# Side chains at a nanobody interface with a BrnT toxin

The starting design was a 126-residue nanobody directed at a BrnT family toxin from Alphaproteobacteria. All structures here were computed rather than measured, so every effect on binding is a prediction.

Target sequence: MFEWDEKKNRSCKEERGFDFSIVHDFDFATAVIFADDRKDYGEIRYKAYNMIAGVLYNVVFTLRGQNLRIISIRRVHEKEGKRYGF

Starting nanobody: EVQLVESGGGLVQAGDSLRLSCTASGRISRSPIIAWFRQAPGKEREFVSVIARRTGSTDYADSVRGRFSISADSAKNTVYLQMNSLKPEDTAVYYCAVLNFYYNEETGENDFTMHWGQGTQVTVSS

Modelled complex:
Amino acid sequence: MFEWDEKKNRSCKEERGFDFSIVHDFDFATAVIFADDRKDYGEIRYKAYNMIAGVLYNVVFTLRGQNLRIISIRRVHEKEGKRYGF
Amino acid sequence: EVQLVESGGGLVQAGDSLRLSCTASGRISRSPIIAWFRQAPGKEREFVSVIARRTGSTDYADSVRGRFSISADSAKNTVYLQMNSLKPEDTAVYYCAVLNFYYNEETGENDFTMHWGQGTQVTVSS
Repeated sequence: MFEWDEKKNRSCKEERGFDFSIVHDFDFATAVIFADDRKDYGEIRYKAYNMIAGVLYNVVFTLRGQNLRIISIRRVHEKEGKRYGF
Repeated sequence: EVQLVESGGGLVQAGDSLRLSCTASGRISRSPIIAWFRQAPGKEREFVSVIARRTGSTDYADSVRGRFSISADSAKNTVYLQMNSLKPEDTAVYYCAVLNFYYNEETGENDFTMHWGQGTQVTVSS
């Protein structure tokens, strides 16, 4: 299941105009995915890039047990998108 | 359905190397992330290494960084974990796991399942 911190979810909605539930429309199987910068916590983050309805998003997530925890979601500007082939 | 088979475990001495393999069967094309975890007796399962198959991007737990290397052979549906300079502290059952994403036609939403192998024992004597 997807999970997230509700405080971060509300902040995303207030600041960006969408909440983390948009992840249900995000196709991870075809996304461009990277392992995030190294951290000292034994937990790894992933950055995934893909389009939803013509708009490019970046989804940062981690694995927790059987859950996929959403850390952040943002729209991606054209310059950054070109770097990943969008 | 994805089935995972780990192999390559065994008993070795400190300082030795081992290479673990994880071979997936079935449809792995929707499994962009393959990871290794390990579980020592009496401890919780912990992250070891990960590879994002499409980009080749990798990461490692700090306890193995510089000693372990993850790689993939897409033609063989196989992911490897090369373990160098092994220590007694690396003794554990090693598991591979895949994150298999799919479109749920009943809900109209993207979803995922996580699949684990049965594990392979690595024992490092001092």

Residues are numbered sequentially along each chain, without an antibody numbering scheme.

The nanobody sat against the target with all three CDRs. In CDR1, Arg30 formed a salt bridge with target Asp27, while Pro32 and Ile33 met the target's own Ile33. CDR2 lay along the target strand containing Phe34 and Ala35, and framework Phe47 touched target Ile44. CDR3 reached from target His24 and Phe28 to Leu68 and the N-terminus.

Each step made one or two swaps in the template, meaning the best design so far, and was judged against it. Swaps always refer to the nanobody.

## Step 1: S57K

Ser57 in CDR2 rested against target Phe34 and hydrogen-bonded to the backbone of Ala35. Replacing it with lysine gave a predicted loss, and the template stayed. The variant could not be placed reliably. A long, charged side chain may be a poor substitute for a small hydroxyl so close to a strand.

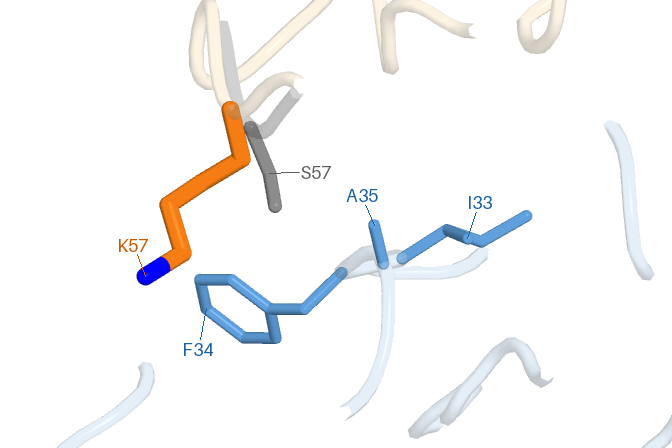
S57K laid onto the earlier pose near target Ile33, Phe34 and Ala35, with the old side chain gray, the new one orange and target residues blue. Throughout, dashed lines are the polar contacts of just the one model drawn; the description keeps to bonds found in a majority of the models.

## Step 2: S29Y

Ser29 in CDR1 only grazed target Ala29. With tyrosine there, computed binding was essentially unchanged, and the swap was not kept. The ring found no lasting partner, suggesting that this position lay outside the useful interface.

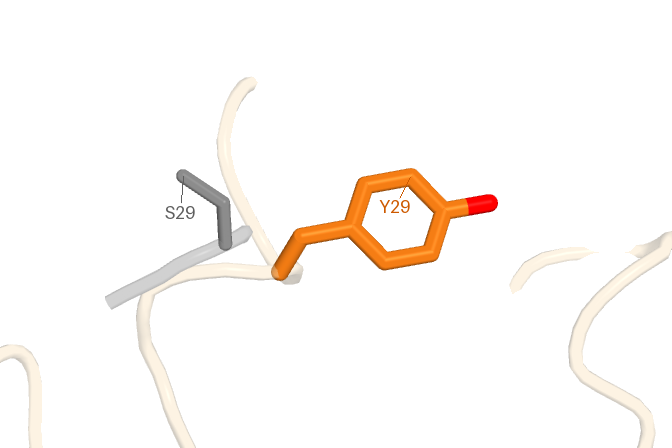
S29Y, with no target residue near enough to be drawn.

## Step 3: T55I/N110L

Thr55 in CDR2 hydrogen-bonded to the backbone of target Ile33 and touched Phe34. Asn110 in CDR3 bonded to the backbones of target His24 and Phe26. The pair was predicted to destabilize the complex greatly and was dropped. No dependable pose emerged. Both new side chains lacked hydrogen-bonding groups, so either could have left target backbone without a partner.

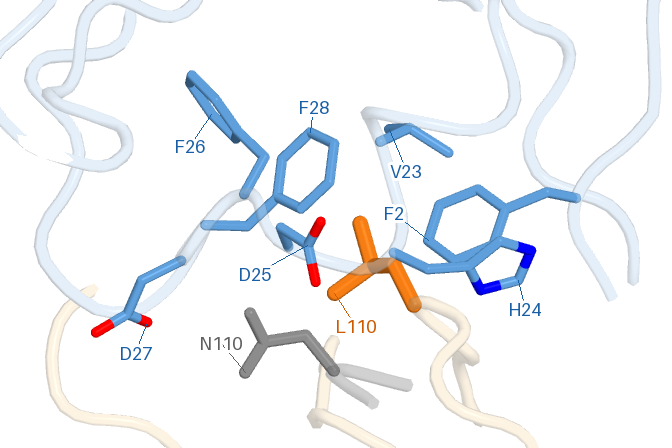
N110L laid onto the earlier pose beside target His24, Asp25 and Phe26.

## Step 4: I33P/V50Y

The nanobody's Ile33 in CDR1 nestled against target Ile33, Tyr46 and Phe61, and Val50 in CDR2 also met Tyr46. Computed binding fell sharply, leaving the template in place. The variant's position was uncertain. Proline may have distorted the backbone and reduced hydrophobic contact, or tyrosine may have overfilled the space left by valine.

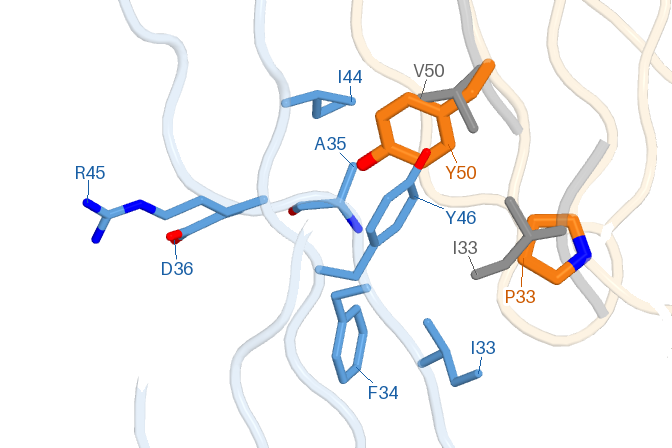
I33P/V50Y laid onto the earlier pose near target Ile33, Ile44 and Tyr46.

## Step 5: P32W

Pro32 in CDR1 leaned on target Ile33. Tryptophan brought neither a predicted gain nor a loss and was not adopted. It made no consistent target contact, although the nanobody's Asn110 gained a hydrogen bond to the backbone of target His24. The proline contact was apparently dispensable.

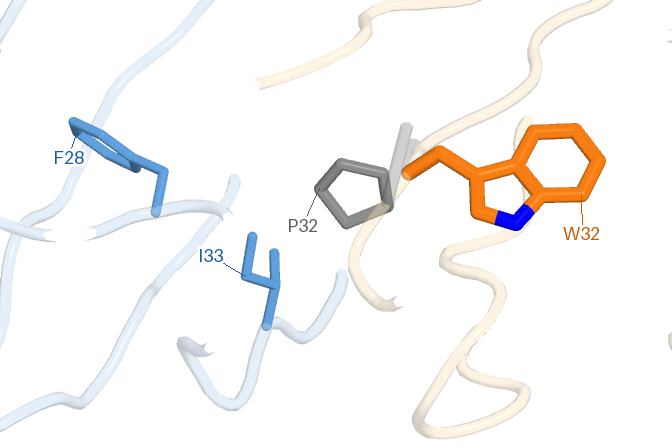
P32W with target Phe28 and Ile33.

## Step 6: F101L/N110L

Phe101 in CDR3 sat among target Phe28, Ala29 and Leu68, while Asn110 held the backbone at target His24 and Phe26. The two leucines produced a large predicted loss and were discarded. The complex had no trustworthy arrangement. Leucine offers neither a broad aromatic face nor a polar amide, and either absence could have mattered.

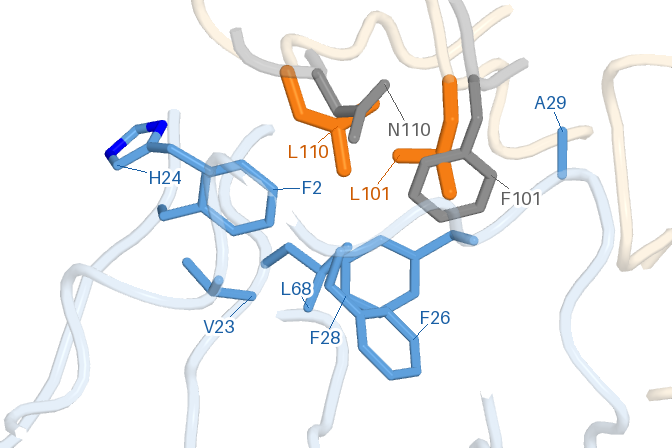
F101L/N110L laid onto the earlier pose near target His24, Phe26, Phe28 and Leu68.

## Step 7: F112Y/M114I

In CDR3, Phe112 lay against target Met1, Phe2, Asn67 and Leu68, and Met114 brushed Leu63 and Gly65. Computed binding went up, and this variant became the template.

Tyr112 kept the ring's contacts and added hydrogen bonds to the backbones of target Met1 and Leu68. Ile114 settled against target Gln66, and framework Phe37 now reached target Leu63. Either the hydroxyl or the closer packing could have helped, but this step did not separate them.

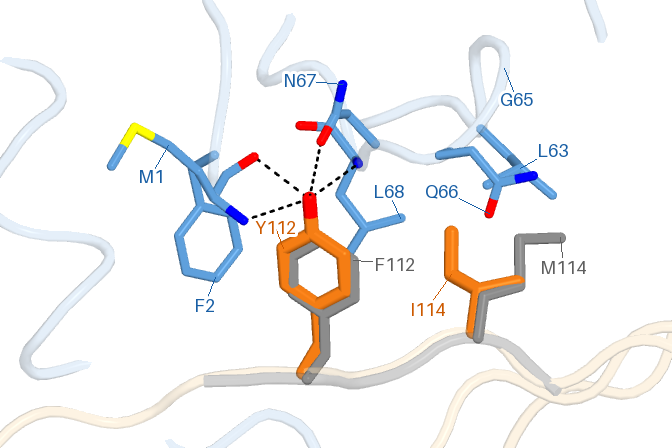
F112Y/M114I among target Met1, Phe2, Leu63, Gln66, Asn67 and Leu68.

## Step 8: P32M/F101L

Pro32 touched target Ile33, and Phe101 occupied the patch of target Phe28, Ala29 and Leu68. These swaps were predicted to destabilize the complex severely, so neither was carried forward. The binding geometry was unresolved. Because position 32 had tolerated tryptophan, the missing Phe101 ring was the likelier cause, though methionine was not tested separately.

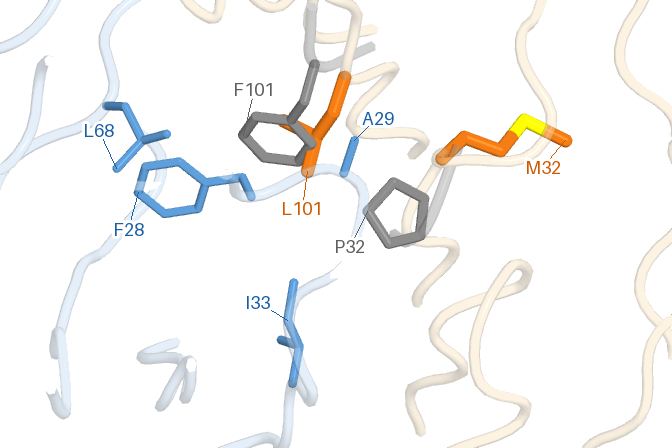
P32M/F101L near target Phe28, Ala29, Ile33 and Leu68.

## Step 9: V50I/L99N

Val50 contacted target Tyr46, and Leu99 in CDR3 now rested on target Leu68. A large predicted loss followed, and the template was retained. No reliable placement was found. Asparagine may have put a polar group into a greasy contact, while isoleucine's extra carbon may have crowded the tyrosine.

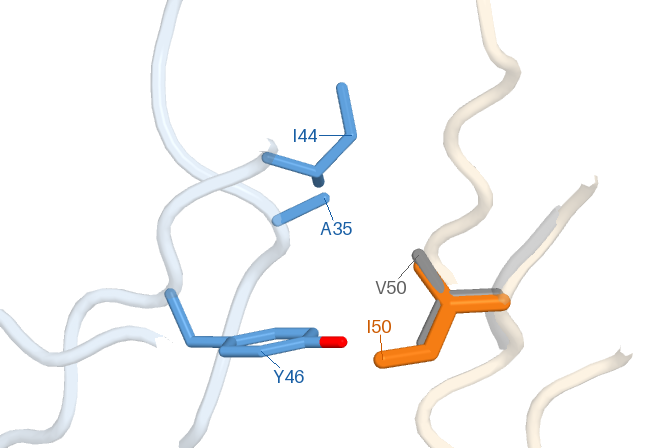
V50I laid onto the earlier pose with target Ala35, Ile44 and Tyr46.

## Step 10: N110H/Y112I

Asn110 was bonded to the target backbone from His24 through Phe26. Tyr112 joined target Met1, Phe2, Asn67 and Leu68. Computed binding dropped steeply, and the pair was rejected. The variant could not be positioned with confidence. Histidine might have disturbed the hydrogen bonds, or isoleucine might have failed to fill the space of a flat ring.

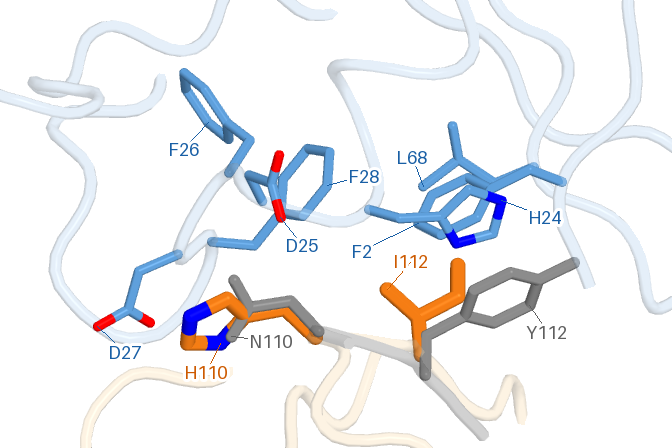
N110H/Y112I near target Phe2, His24, Phe26 and Leu68.

## Step 11: N110H

Here only Asn110, with its bonds to the backbone of target His24, Asp25 and Phe26, was replaced. Histidine was predicted to stabilize the complex and entered the template.

His110 kept the main-chain bond to target His24 and lay along His24, Asp25, Phe26 and Asp27. Broader contact from a flat, polar ring seemed to outweigh the lost asparagine bonds. This also pointed to Y112I as the source of the previous step's predicted loss.

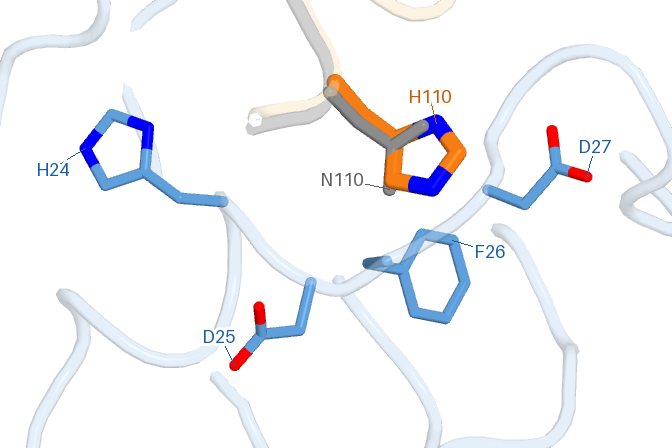
N110H alongside target His24, Asp25, Phe26 and Asp27.

## Step 12: S57R/F101L

Ser57 met target Phe34 and the Ala35 backbone, while Phe101 now touched target Phe61 as well as Phe28, Ala29 and Leu68. The result was a large predicted loss, and the template stood. No convincing pose was obtained. Both swaps were suspect: arginine resembled the lysine of step 1, and F101L had accompanied two earlier large predicted losses.

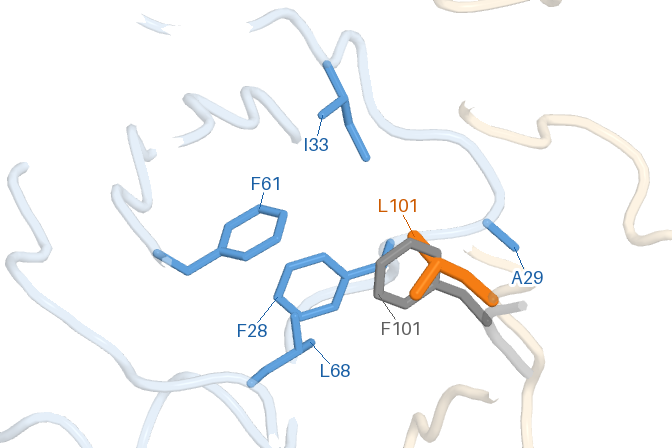
F101L among target Phe28, Ala29, Ile33, Phe61 and Leu68.

## Step 13: A52I/E109R

Ala52 in CDR2 touched only target Ile33. Glu109 in CDR3 contacted target His24 and hydrogen-bonded to it. Together the swaps gave a predicted gain, and both were carried forward.

Ile52 spread across target Ile33, Phe34, Ala35 and Tyr46. Arg109 stayed against target His24 without the hydrogen bond, and the nanobody's Arg54 shifted its bond from the backbone of target Ala29 to that of Thr30. Filling spare hydrophobic space at position 52 was a plausible explanation, although the charge reversal could also have contributed.

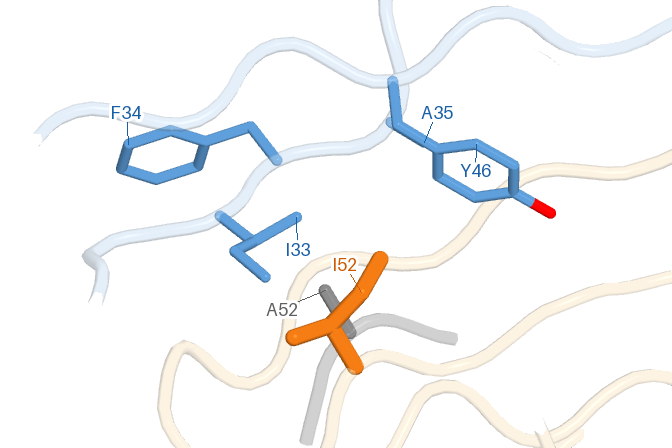
A52I with target Ile33, Phe34, Ala35 and Tyr46.

## Step 14: R109T/H110L

Arg109 lay on target His24, and His110 ran along the target from His24 to Asp27. Computed binding went far down, so the template was kept. The variant's placement was unreliable. Every variant with leucine at 110 had now shown a large predicted loss, suggesting that this partly acidic stretch preferred a polar neighbor, though leucine never came alone.

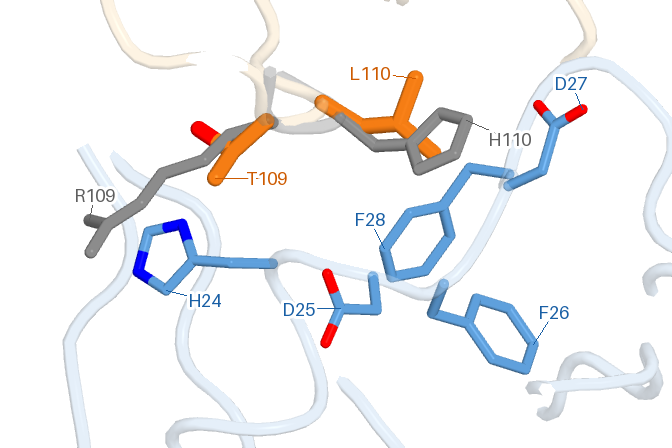
R109T/H110L near target His24, Asp25, Phe26 and Asp27.

## Step 15: Y112F

Tyr112 hydrogen-bonded to the backbones of target Met1 and Leu68 and also touched Phe2 and Asn67. Removing its hydroxyl left computed binding about level, and tyrosine stayed in the template.

Phe112 lost the hydrogen bonds but kept the same neighbors. The ring therefore seemed to matter more than the hydroxyl, which hinted that M114I had contributed to the predicted gain in step 7.

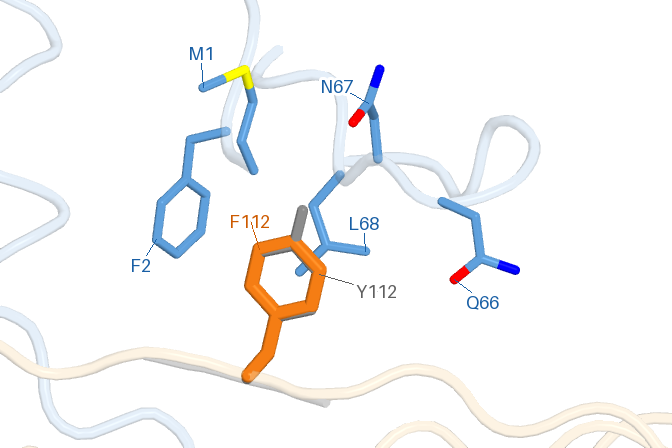
Y112F with target Met1, Phe2, Gln66, Asn67 and Leu68.

## Step 16: I28T/L99V

Ile28 in CDR1 had no stable contact with the target, and Leu99 touched target Leu68. This pair was predicted to stabilize the complex and became the new template.

Thr28 remained clear of the target, Val99 still met target Leu68, and the nanobody's Arg54 gained contact with target Thr30. These small differences did not clearly explain the result, and neither swap could be credited alone.

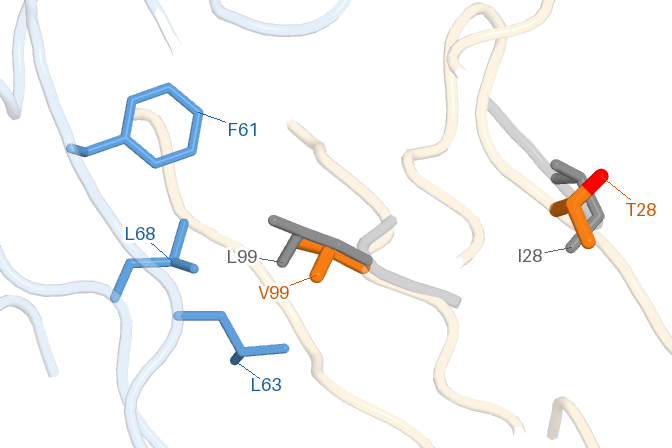
I28T/L99V, with target Phe61, Leu63 and Leu68 drawn.

## Step 17: S31L/V50I

Ser31 in CDR1 skimmed target Ala29, and Val50 sat against target Tyr46. The predicted loss was large, and neither swap was kept.

Leu31 found no steady partner. Ile50 still touched Tyr46, but the nanobody's Ile33 lost that contact, Ile52 lost target Ala35, and Phe101 lost target Phe61. The extra carbon at 50 may have pushed the surfaces apart. That would fit step 9 too, though V50I was never isolated.

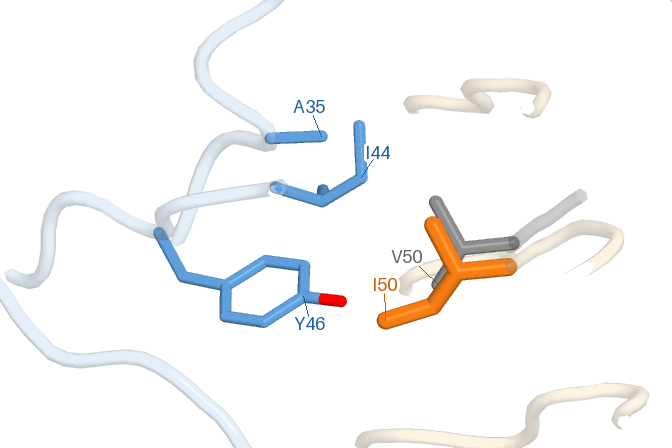
V50I beside target Ala35, Ile44 and Tyr46.

## Step 18: Y112K

The Tyr112 ring lay between target Met1 and Phe2 on one hand and Asn67 and Leu68 on the other. Lysine was predicted to destabilize the complex strongly, and the template was unchanged.

Lys112 bonded to the backbone of target Gln66 and touched Asn67 and Leu68, but no longer reached Met1 or Phe2. The nanobody's Phe101 gained target Ile33, while Phe37, Arg54 and Val99 each lost a contact. A flexible, charged chain apparently could not replace the ring, consistent with the results for phenylalanine and isoleucine.

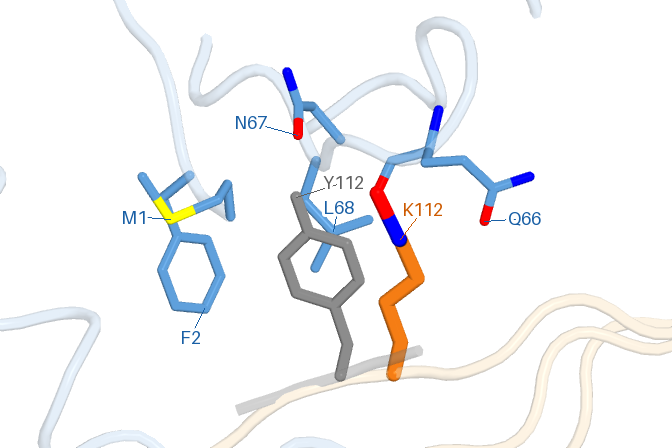
Y112K near target Met1, Phe2, Gln66, Asn67 and Leu68.

## The final design

The best design was the template from step 16, carrying I28T, A52I, L99V, E109R, N110H, F112Y and M114I. It showed a large predicted gain over the start, with a confidently modeled interface.

Final nanobody: EVQLVESGGGLVQAGDSLRLSCTASGRTSRSPIIAWFRQAPGKEREFVSVIIRRTGSTDYADSVRGRFSISADSAKNTVYLQMNSLKPEDTAVYYCAVVNFYYNEETGRHDYTIHWGQGTQVTVSS

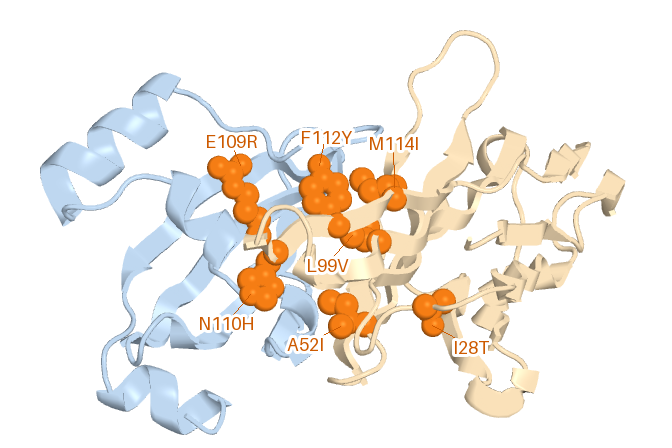
The final complex, with the target pale blue, the nanobody pale orange and side chains that differ from the start as orange spheres.

## What this target wants from a binder

In CDR3, the predictions favor an aromatic ring at 112, either tyrosine or phenylalanine, against target Met1, Phe2 and Leu68. At 110 they favor histidine over asparagine along the His24 to Asp27 stretch. Paired swaps also support keeping Phe101 against target Phe28, Phe61 and Leu68, with Val99 and Ile114 near the target's Leu63 to Leu68 segment.

Around target Tyr46, the favored arrangement is hydrophobic and closely sized: the nanobody's Ile33, Val50 and Ile52. Beside it, small hydroxyl side chains at 55 and 57 bond to the backbone of the target's Ile33 to Ala35 strand.

The predictions argue most directly against lysine at 57 or 112, and against isoleucine at 112. With less certainty, because other swaps came along, they disfavor leucine at 101 or 110, anything larger than valine at 50, and asparagine at 99. Large aromatics at 29 and 32 found no steady partner and brought no predicted gain.